Tuning a nanobody against a NUMOD4 protein

The target was a NUMOD4 motif-containing protein from Chryseobacterium sp. OV279.

Target sequence: MLNHSLWEKLGKPLIDKDNPPACLNLSLKNLPEEHWKPTPEFEHRYMISDKGRIKLLSGWTSDHNIFYGEEQIMPLNLMGKGDTQYLYIRLNQKEKRTLLMISRLLYYCFVEKFDMNDKTLVIDNHNEMLWDIDLSKLSLCSFSSLVNRKKEHKNRSKEMVLKKG

Starting nanobody, numbered sequentially along its chain: EVQLVESGGGLVQPGGSLRLSCVGSGRTSGILLTGWYRQAPGQEPEFLARIYVNGDTAYADSVKGRFTISRDLAKSTVYLQMDYLKPEDTAVYYCNALIRFATNKAWGQGTQVTVSS

Computed backbone of the complex, before any changes:
């Protein structure tokens, strides 16, 4: 099952719609080698996978044993412009609604814990395609280091176009 | 660049145990996770277990409780302890590693495990 809204926002990249990339895949079926763990601060409501997917767990009221939600893969969204676009999700718990960047959460959960409240720390996503998140392409760095790397990437892309022309 | 070499395979009777080793060399500090897989003739490869750089582990349901993944960081070695072996565990066992900033996972050459009476 495809996250059509995100796919369109990404510019309708060429994909196998029957087996879409993780960030676009809403199927409850586990992806190859996918592993899930409780989402920090939302452990009873949401799981995160090492493929960057978020799962809402089914829930019951303690008083009446009433089922109020089916398990589902949560659709991700895109924020930002140009070279500063990020995948994100809004998670809800009681009256708390929290915006989480997928790359930050994925790195925190599976690679290395860091102070998520330190706004000088960012996750640099070295993947060529925003929607193809791979743990091996994420690094923790300073905001200034990220800005510098993105300038160098943009200049390299211009250079490649000029050489081709 | 990371190279992986498996060892510890062999012939064992049903109910027996083996410990496989996956020894890394090269830039092993870039390893983000190491996994164990197996493949029997004519079958698709099967995930067994993995260990992440932060120490977390995960297991396939088919081996949970019988197989244990562990590591010795000083030796750049990841182990798969296999207990209560069954004939259906017969396969070639591979380790692989996800390497920071590498294009492809590193794979070992494999080690044969045969469980037979």
């Amino acid at each position: 099952m495809l996250n059509h809204s995100l796919w369109e926002k990404l510019g309708k990249p060429l994909i196998d719609k029957d087996n879409p990339p993780a960030c676009l895949n809403l199927s409850l079926k586990n992806l190859p080698e996918e592993h899930w763990k409780p989402t920090p601060e939302f452990e009873h409501r949401y799981m995160i996978s090492d493929k960057g997917r978020i799962k809402l767990l089914s829930g019951w009221t303690s008083d009446h044993n009433i089922f109020y939600g089916e398990e589902q893969i949560m659709p991700l969204n895109l924020m930002g412009k140009g070279d500063t676009q990020y995948l994100y999700i809004r998670l809800n718990q009681k009256e708390k609604r929290t915006l989480l960047m997928i790359s930050r959460l994925l790195y925190y959960c599976f690679v290395e814990k860091f102070d998520m409240n330190d706004k000088t720390l960012v996750i640099d996503n070295h993947n060529e395609m925003l929607w193809d998140i791979d743990l091996s392409k994420l690094s923790l760095c300073s905001f200034s280091s990220l800005v510098n790397r993105k300038k160098e990437h943009k200049n390299r892309s211009k250079e490649m176009v000029l050489k081709k022309g | 660049e990371v190279q992986l070499v498996e060892s510890g395979g062999g012939l064992v009777q049903p109910g027996g145990s083996l410990r496989l080793s996956c020894v890394g060399s090269g830039r092993t500090s870039g390893i983000l996770l190491t996994g164990w897989y197996r493949q029997a003739p004519g079958q698709e490869p099967e995930f067994l277990a993995r260990i992440y750089v932060n120490g977390d582990t995960a297991y396939a349901d088919s081996v949970k409780g019988r197989f244990t993944i562990s590591r010795d960081l000083a030796k750049s070695t990841v182990y798969l302890q296999m207990d209560y072996l069954k004939p259906e565990d017969t396969a070639v066992y591979y380790c692989n590693a996800l390497i920071r900033f590498a294009t492809n996972k590193a794979w070992g050459q494999g080690t044969q495990v045969t469980v037979s009476s």

Nothing here was measured at the bench: every structure and every effect on binding is a computed prediction.

The first round made three swaps in the binder, Arg50→Ile + Leu98→Asn + Phe101→Tyr. Arg50, in CDR2, formed salt bridges with the target's Glu33 and Asp50. In CDR3, Leu98 rested on target Ser136, while Phe101 lay against target His126 and Lys137 and shared a backbone hydrogen bond with Ser136. Per the model, the trio probably impaired recognition of the target. The variant could not be placed reliably, and no single swap could be blamed.

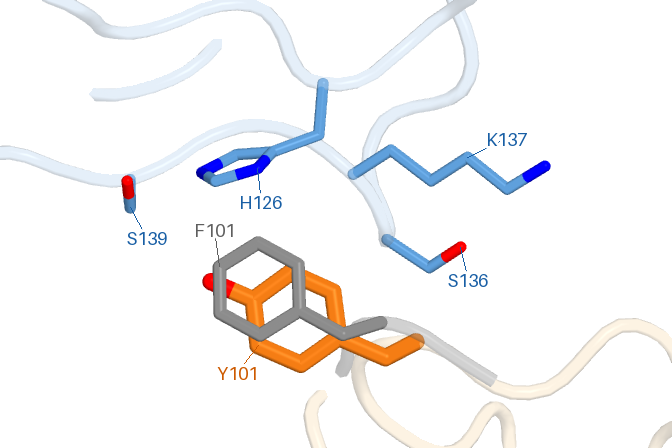
Phe101→Tyr beside target His126, Ser136 and Lys137, with the old side chain gray, the new one orange and target residues blue. The close-ups each come from a single predicted structure, whose polar contacts are dashed; the text follows the consensus of the predictions, so the two can differ.

Round two tried Phe101→Ile alone, replacing the ring that met target His126 and Lys137. Ile101 in the binder likely made it poorer than the incumbent, still the starting design. No dependable binding geometry emerged. Isoleucine is also hydrophobic, so the loss suggested that this spot favors the size or flat shape of phenylalanine.

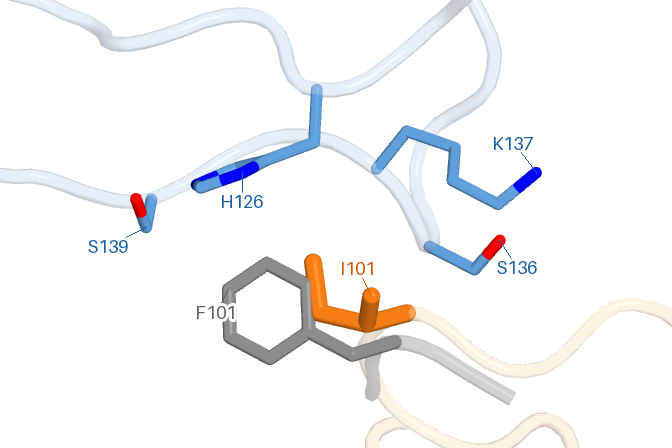
Phe101→Ile with target His126, Ser136 and Lys137.

Next came Leu98→Arg + Ile99→Ser in CDR3, where Leu98 leaned on target Ser136 and Ile99 only grazed it. When the pair was introduced, predicted binding declined sharply. The model settled on no clear complex. Trading two hydrophobic side chains for polar ones may have undermined the contact or the loop's shape.

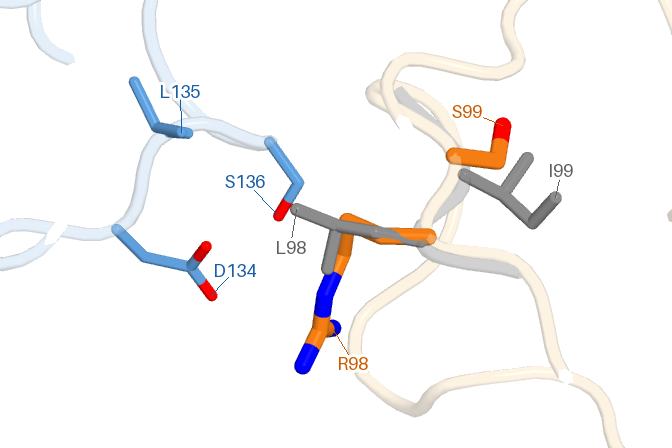
Leu98→Arg + Ile99→Ser, laid onto the earlier design's pose, with target Asp134, Leu135 and Ser136.

Round four moved to CDR2 with Tyr52→Trp + Val53→Ile. Tyr52 hydrogen-bonded to target Asp50 and nestled against it, His35 and Phe110, while Val53 touched Val111 on a target helix. The change hurt predicted binding and left the pose uncertain. Both replacements were bulkier, and tryptophan lacks tyrosine's hydroxyl, so crowding or a lost hydrogen bond could have been responsible.

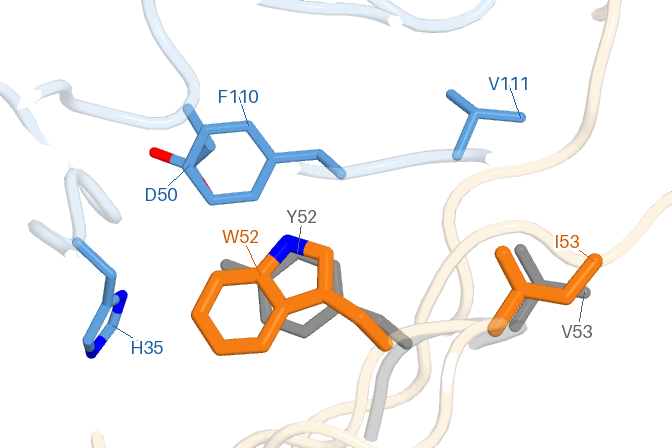
Tyr52→Trp + Val53→Ile among target His35, Asp50, Phe110 and Val111.

Round five was Leu98→Tyr + Arg100→Pro + Phe101→Met. Leu98 and Phe101 gripped the target loop around Ser136, and Arg100 hydrogen-bonded to the backbone of target Leu138. Given these swaps, the variant was expected to fall far short of the incumbent. It had no trustworthy pose. Proline cannot donate a hydrogen bond and restricts the backbone, making it a plausible culprit, though not a proven one.

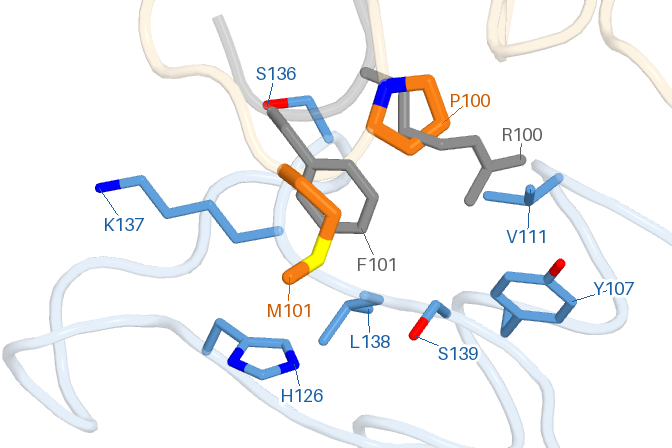
Arg100→Pro and Phe101→Met near target His126, Ser136, Lys137 and Leu138.

Round six combined Gly30→Ser + Phe101→Gly + Lys105→Arg. Gly30, in CDR1, had no lasting contact, Phe101 lay against target His126 and Lys137, and CDR3's Lys105 formed a salt bridge with target Glu33. Per the model, the combination probably impaired recognition severely, and its placement was unresolved. Arginine kept the charge, whereas glycine removed an entire ring and probably loosened the loop, so suspicion fell mostly on position 101.

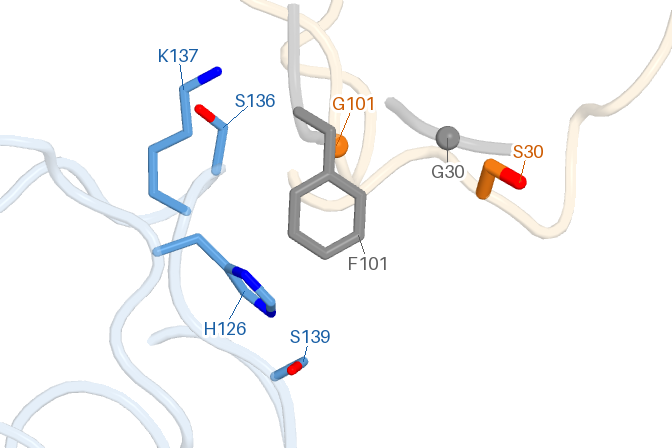
Phe101→Gly and Gly30→Ser, with target His126, Ser136 and Lys137.

Round seven tested Arg50→Ile + Thr103→Ser. Arg50 bridged target Glu33 and Asp50 and also hydrogen-bonded to the Glu33 backbone, while Thr103, in CDR3, made no consistent contact. With both swaps, the binder was likely better than the starting design, and it became the incumbent.

Ile50 now rested on target His35, which binder Ala58 no longer touched. Binder Leu32 reached target Val111, and binder Asn96 and Lys105 added contacts with Glu33. Burying an arginine carries a cost in lost water, which the salt bridges may not have repaid, but the serine could also have contributed.

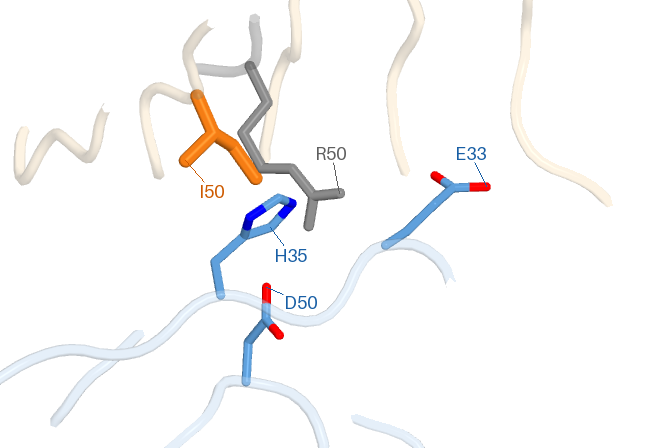
Arg50→Ile with target Glu33, His35 and Asp50.

Round eight tried Tyr52→Leu + Leu98→Ile. In the new incumbent, Tyr52 hydrogen-bonded to target Asp50 and touched Phe110, and Leu98 met target Leu135 and Ser136. When these swaps went in, predicted binding declined steeply, with no convincing pose. Leucine offers neither a ring nor a hydroxyl, a likely problem at position 52, although the altered branching at 98 may have mattered too.

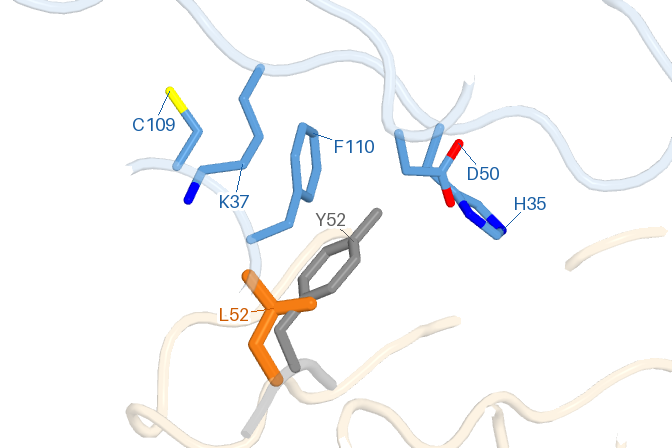
Tyr52→Leu near target His35, Asp50 and Phe110.

Round nine made the single swap Lys105→Leu, at a residue that both lay along target Glu33 and formed a salt bridge with it. The change hurt modelled binding. Leucine still touched the glutamate but could not pair with its charge, and binder Asn96 lost its hydrogen bond to Glu33 as well. Simple contact was apparently no substitute for a polar partner.

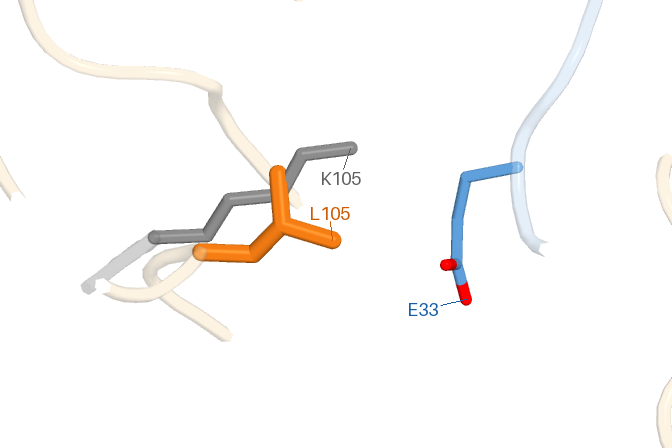
Lys105→Leu beside target Glu33.

Round ten turned to CDR1 with Leu33→Ile, where the binder's leucine only brushed target Asp50 and Leu135. Given this swap, the variant was expected to surpass the incumbent, and it took over. Isoleucine brushed the same two residues, while Asn96's hydrogen bond and Lys105's close packing with target Glu33 disappeared, though the salt bridge remained. The contacts did not explain the gain.

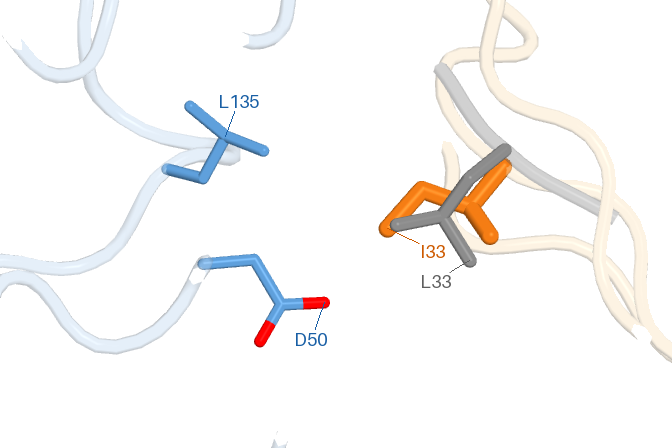
Leu33→Ile with target Asp50 and Leu135.

Round eleven was Ile33→Leu + Arg100→Tyr + Phe101→Tyr. Ile33 skimmed target Asp50 and Leu135, Arg100 bonded to the backbone of target Leu138, and Phe101 sat against target His126 and Lys137. Per the model, the set probably damaged recognition badly. No reliable complex was found. Undoing the previous gain presumably cost something, and the two tyrosines may have fitted poorly where arginine and phenylalanine had been.

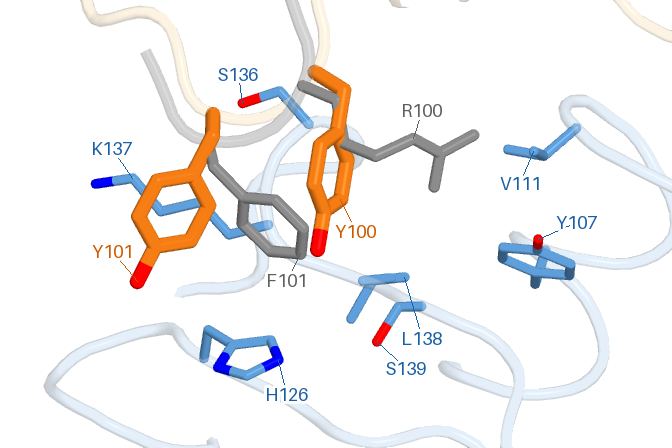
Arg100→Tyr and Phe101→Tyr near target His126, Ser136, Lys137 and Leu138.

Round twelve brought Asp56→Tyr + Ala58→Ser + Phe101→His. In CDR2, Asp56 formed a salt bridge with target Lys37, and Ala58 was again touching target His35. Phe101 held its usual place against His126 and Lys137. These swaps likely made a poorer binder than the incumbent. Tyr56 lay against Lys37 without a charge to pair, and Ser58 had no stable contact. His101 kept His126 and the backbone bond to Ser136 but lost Lys137. Each swap gave something up, so the cost may have been shared.

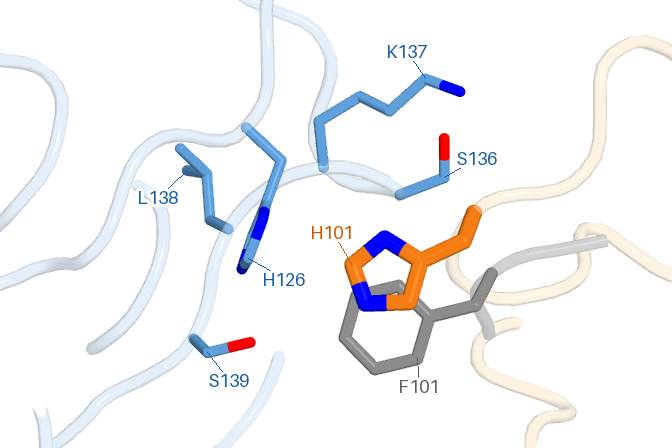
Phe101→His with target His126, Ser136 and Lys137.

Round thirteen made Tyr52→Val on its own, at the residue that hydrogen-bonded to target Asp50 and lay against Phe110. When it was introduced, predicted binding fell heavily. Valine kept Phe110 but lost Asp50 altogether, and new contacts from binder Tyr37, Asp56 and Leu98 did not compensate. Together with the tryptophan and leucine variants, this suggested that the site needs a ring of the right length, tipped with a hydroxyl.

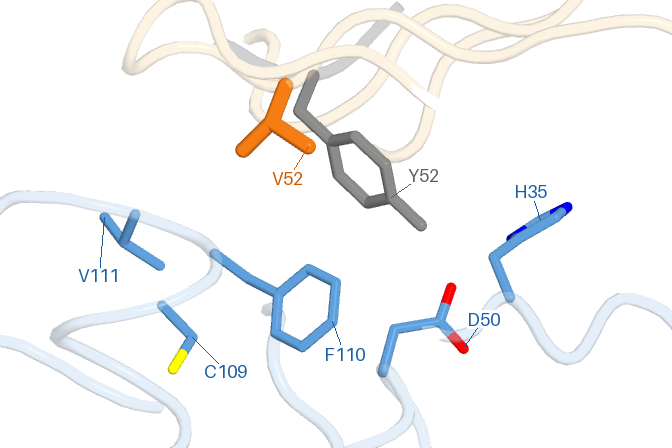
Tyr52→Val near target His35, Asp50 and Phe110.

Round fourteen combined Asn54→Ile + Ile99→Val + Ala102→Thr. Asn54, in CDR2, hydrogen-bonded to the backbone of target Cys109, while CDR3's Ile99 and Ala102 lightly touched target Ser136 and Lys137, respectively. The change helped predicted binding, and the variant became the incumbent.

Ile54 gave up the hydrogen bond but settled against target Phe110, Glu112 and Lys113, where a helix runs into a loop. Even charged residues have carbon stems that a hydrophobic side chain can cover. Val99 and Thr102 stayed marginal, so Ile54 looked the likeliest contributor, though this round could not establish that.

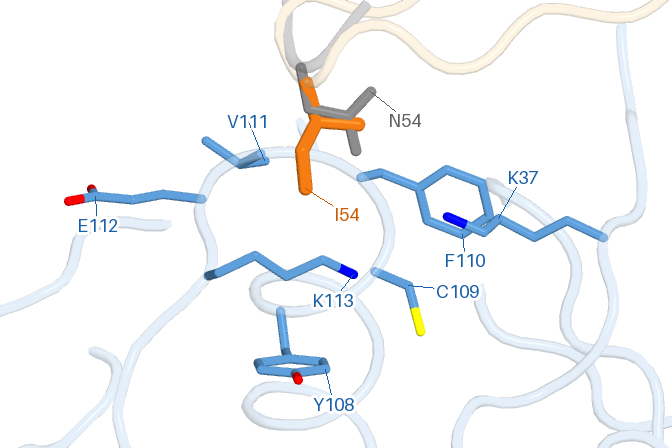
Asn54→Ile with target Cys109, Phe110, Glu112 and Lys113.

Round fifteen applied Lys105→Leu to this incumbent, in which the lysine still formed its salt bridge with target Glu33. Given the swap, the variant was expected to fall far short of the incumbent. Leu105 and binder Tyr37 both pressed against Glu33, but neither could balance its charge. A loss in two different backgrounds strengthened the case for a positive charge here.

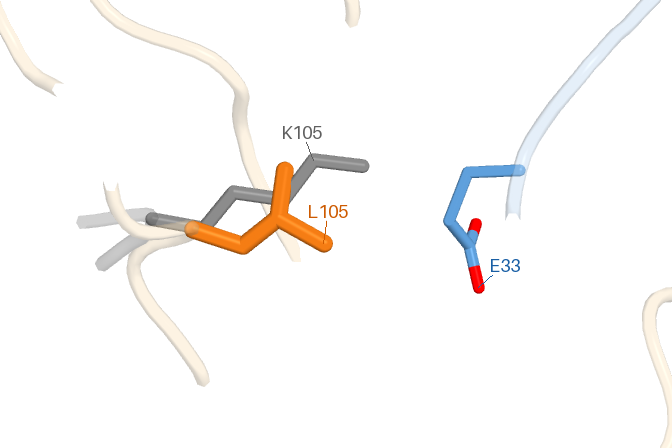
Lys105→Leu next to target Glu33.

Round sixteen tried Ile50→His + Ile54→Tyr + Thr102→Asp. Ile50 rested on target His35, Ile54 covered target Phe110, Glu112 and Lys113, and Thr102 grazed target Ser136 and Lys137. Per the model, the three swaps probably weakened recognition greatly. The pose became unclear, which left the cause open, though replacing two compact hydrophobic side chains with more polar rings may have spoiled the fit.

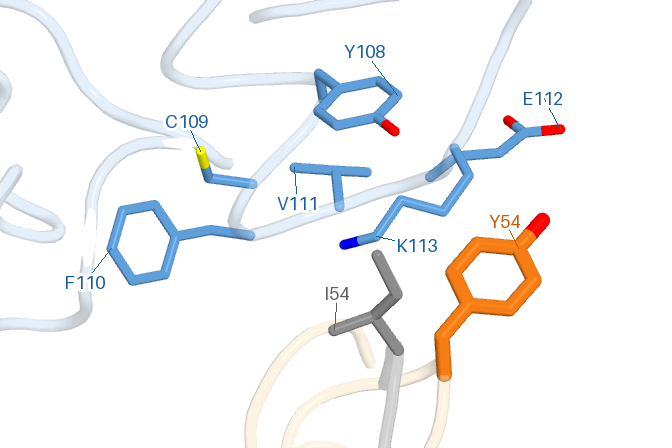
Ile54→Tyr near target Phe110, Glu112 and Lys113.

Round seventeen made the lone reversion Ile54→Asn, removing the side chain that spanned target Phe110, Glu112 and Lys113. With asparagine back, the binder was likely poorer than the incumbent. Asn54 regained its bond to the Cys109 backbone and touched Phe110, but no longer reached the other two. This isolated a benefit from Ile54, and suggested that its broader packing was worth more than the hydrogen bond.

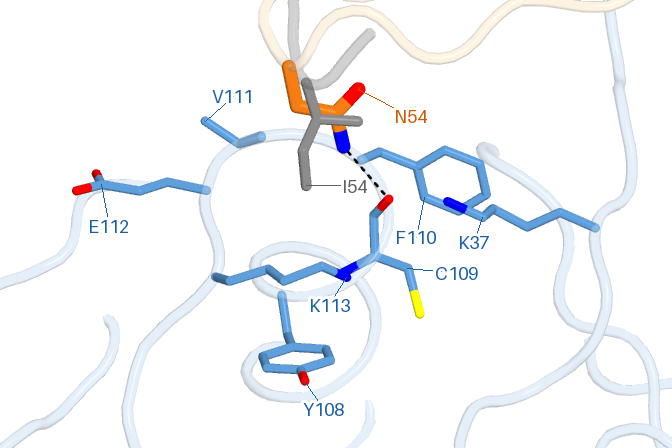
Ile54→Asn with target Cys109, Phe110, Glu112 and Lys113.

Round eighteen paired Ile50→Arg + Lys105→Leu, at the residues that touched target His35 and bridged target Glu33, respectively. When both were introduced, predicted binding declined. Arg50 restored its salt bridges with target Glu33 and Asp50, and Leu105 had no persistent contact. Binder Phe47 lost His35, while binder Tyr52 gained it and binder Tyr37 moved against Glu33. The drop was milder than with Lys105→Leu alone in round fifteen, perhaps because arginine partly replaced the missing charge near Glu33.

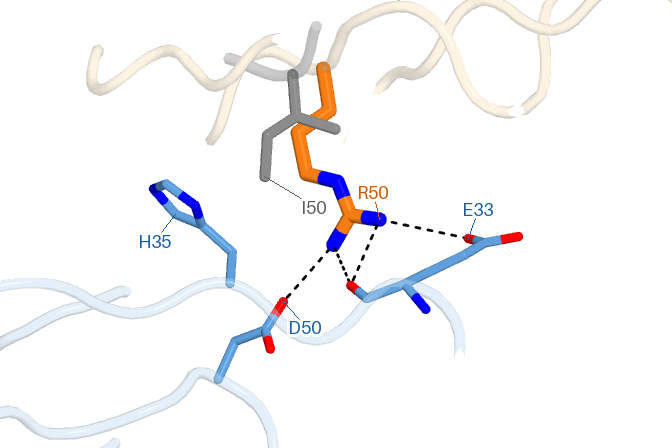
Ile50→Arg with target Glu33, His35 and Asp50.

The best design overall was the one from round fourteen, carrying Leu33→Ile + Arg50→Ile + Asn54→Ile + Ile99→Val + Ala102→Thr + Thr103→Ser. It was predicted to bind far better than the start, with moderate confidence in the modelled interface.

Its sequence: EVQLVESGGGLVQPGGSLRLSCVGSGRTSGILITGWYRQAPGQEPEFLAIIYVIGDTAYADSVKGRFTISRDLAKSTVYLQMDYLKPEDTAVYYCNALVRFTSNKAWGQGTQVTVSS

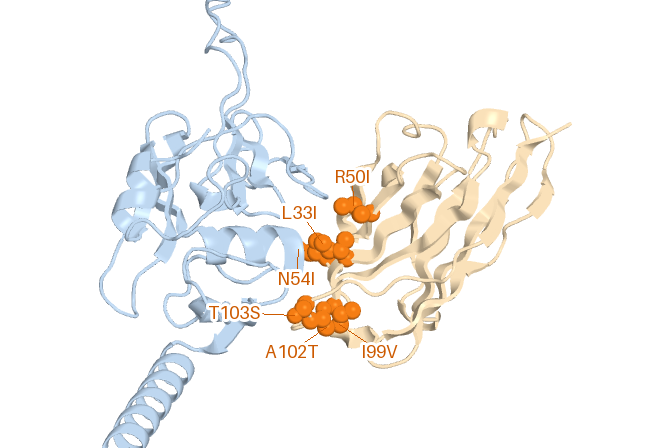
The whole final complex, with the target pale blue, the binder pale orange and the side chains that differ from the start as orange spheres.

For this target, the predictions favored a CDR2 that mixed hydrophobic packing with well-placed polar groups. The best-supported choices were Tyr52, bonding to target Asp50 and lying against Phe110, and Ile54, covering target Phe110, Glu112 and Lys113. Binder Val53 and Leu32 met target Val111, Ile50 and framework Phe47 met target His35, and Asp56 paired with target Lys37, though none of these was tested alone. In CDR1, isoleucine was preferred to leucine at position 33, for reasons the contacts did not reveal.

In CDR3, the predictions favored Phe101 against target His126 and Lys137, flanked by Leu98 on Ser136 and Arg100 bonding to Tyr107 and the Leu138 backbone. They also favored a positive charge at 105 for target Glu33, supported by a hydrogen bond from framework Tyr37. The clearest things to avoid were shrinking Tyr52, putting leucine in place of Lys105, returning position 54 to asparagine and replacing Phe101. Every variant that altered Leu98 or Arg100 also lost ground in the model, although always in company with other swaps.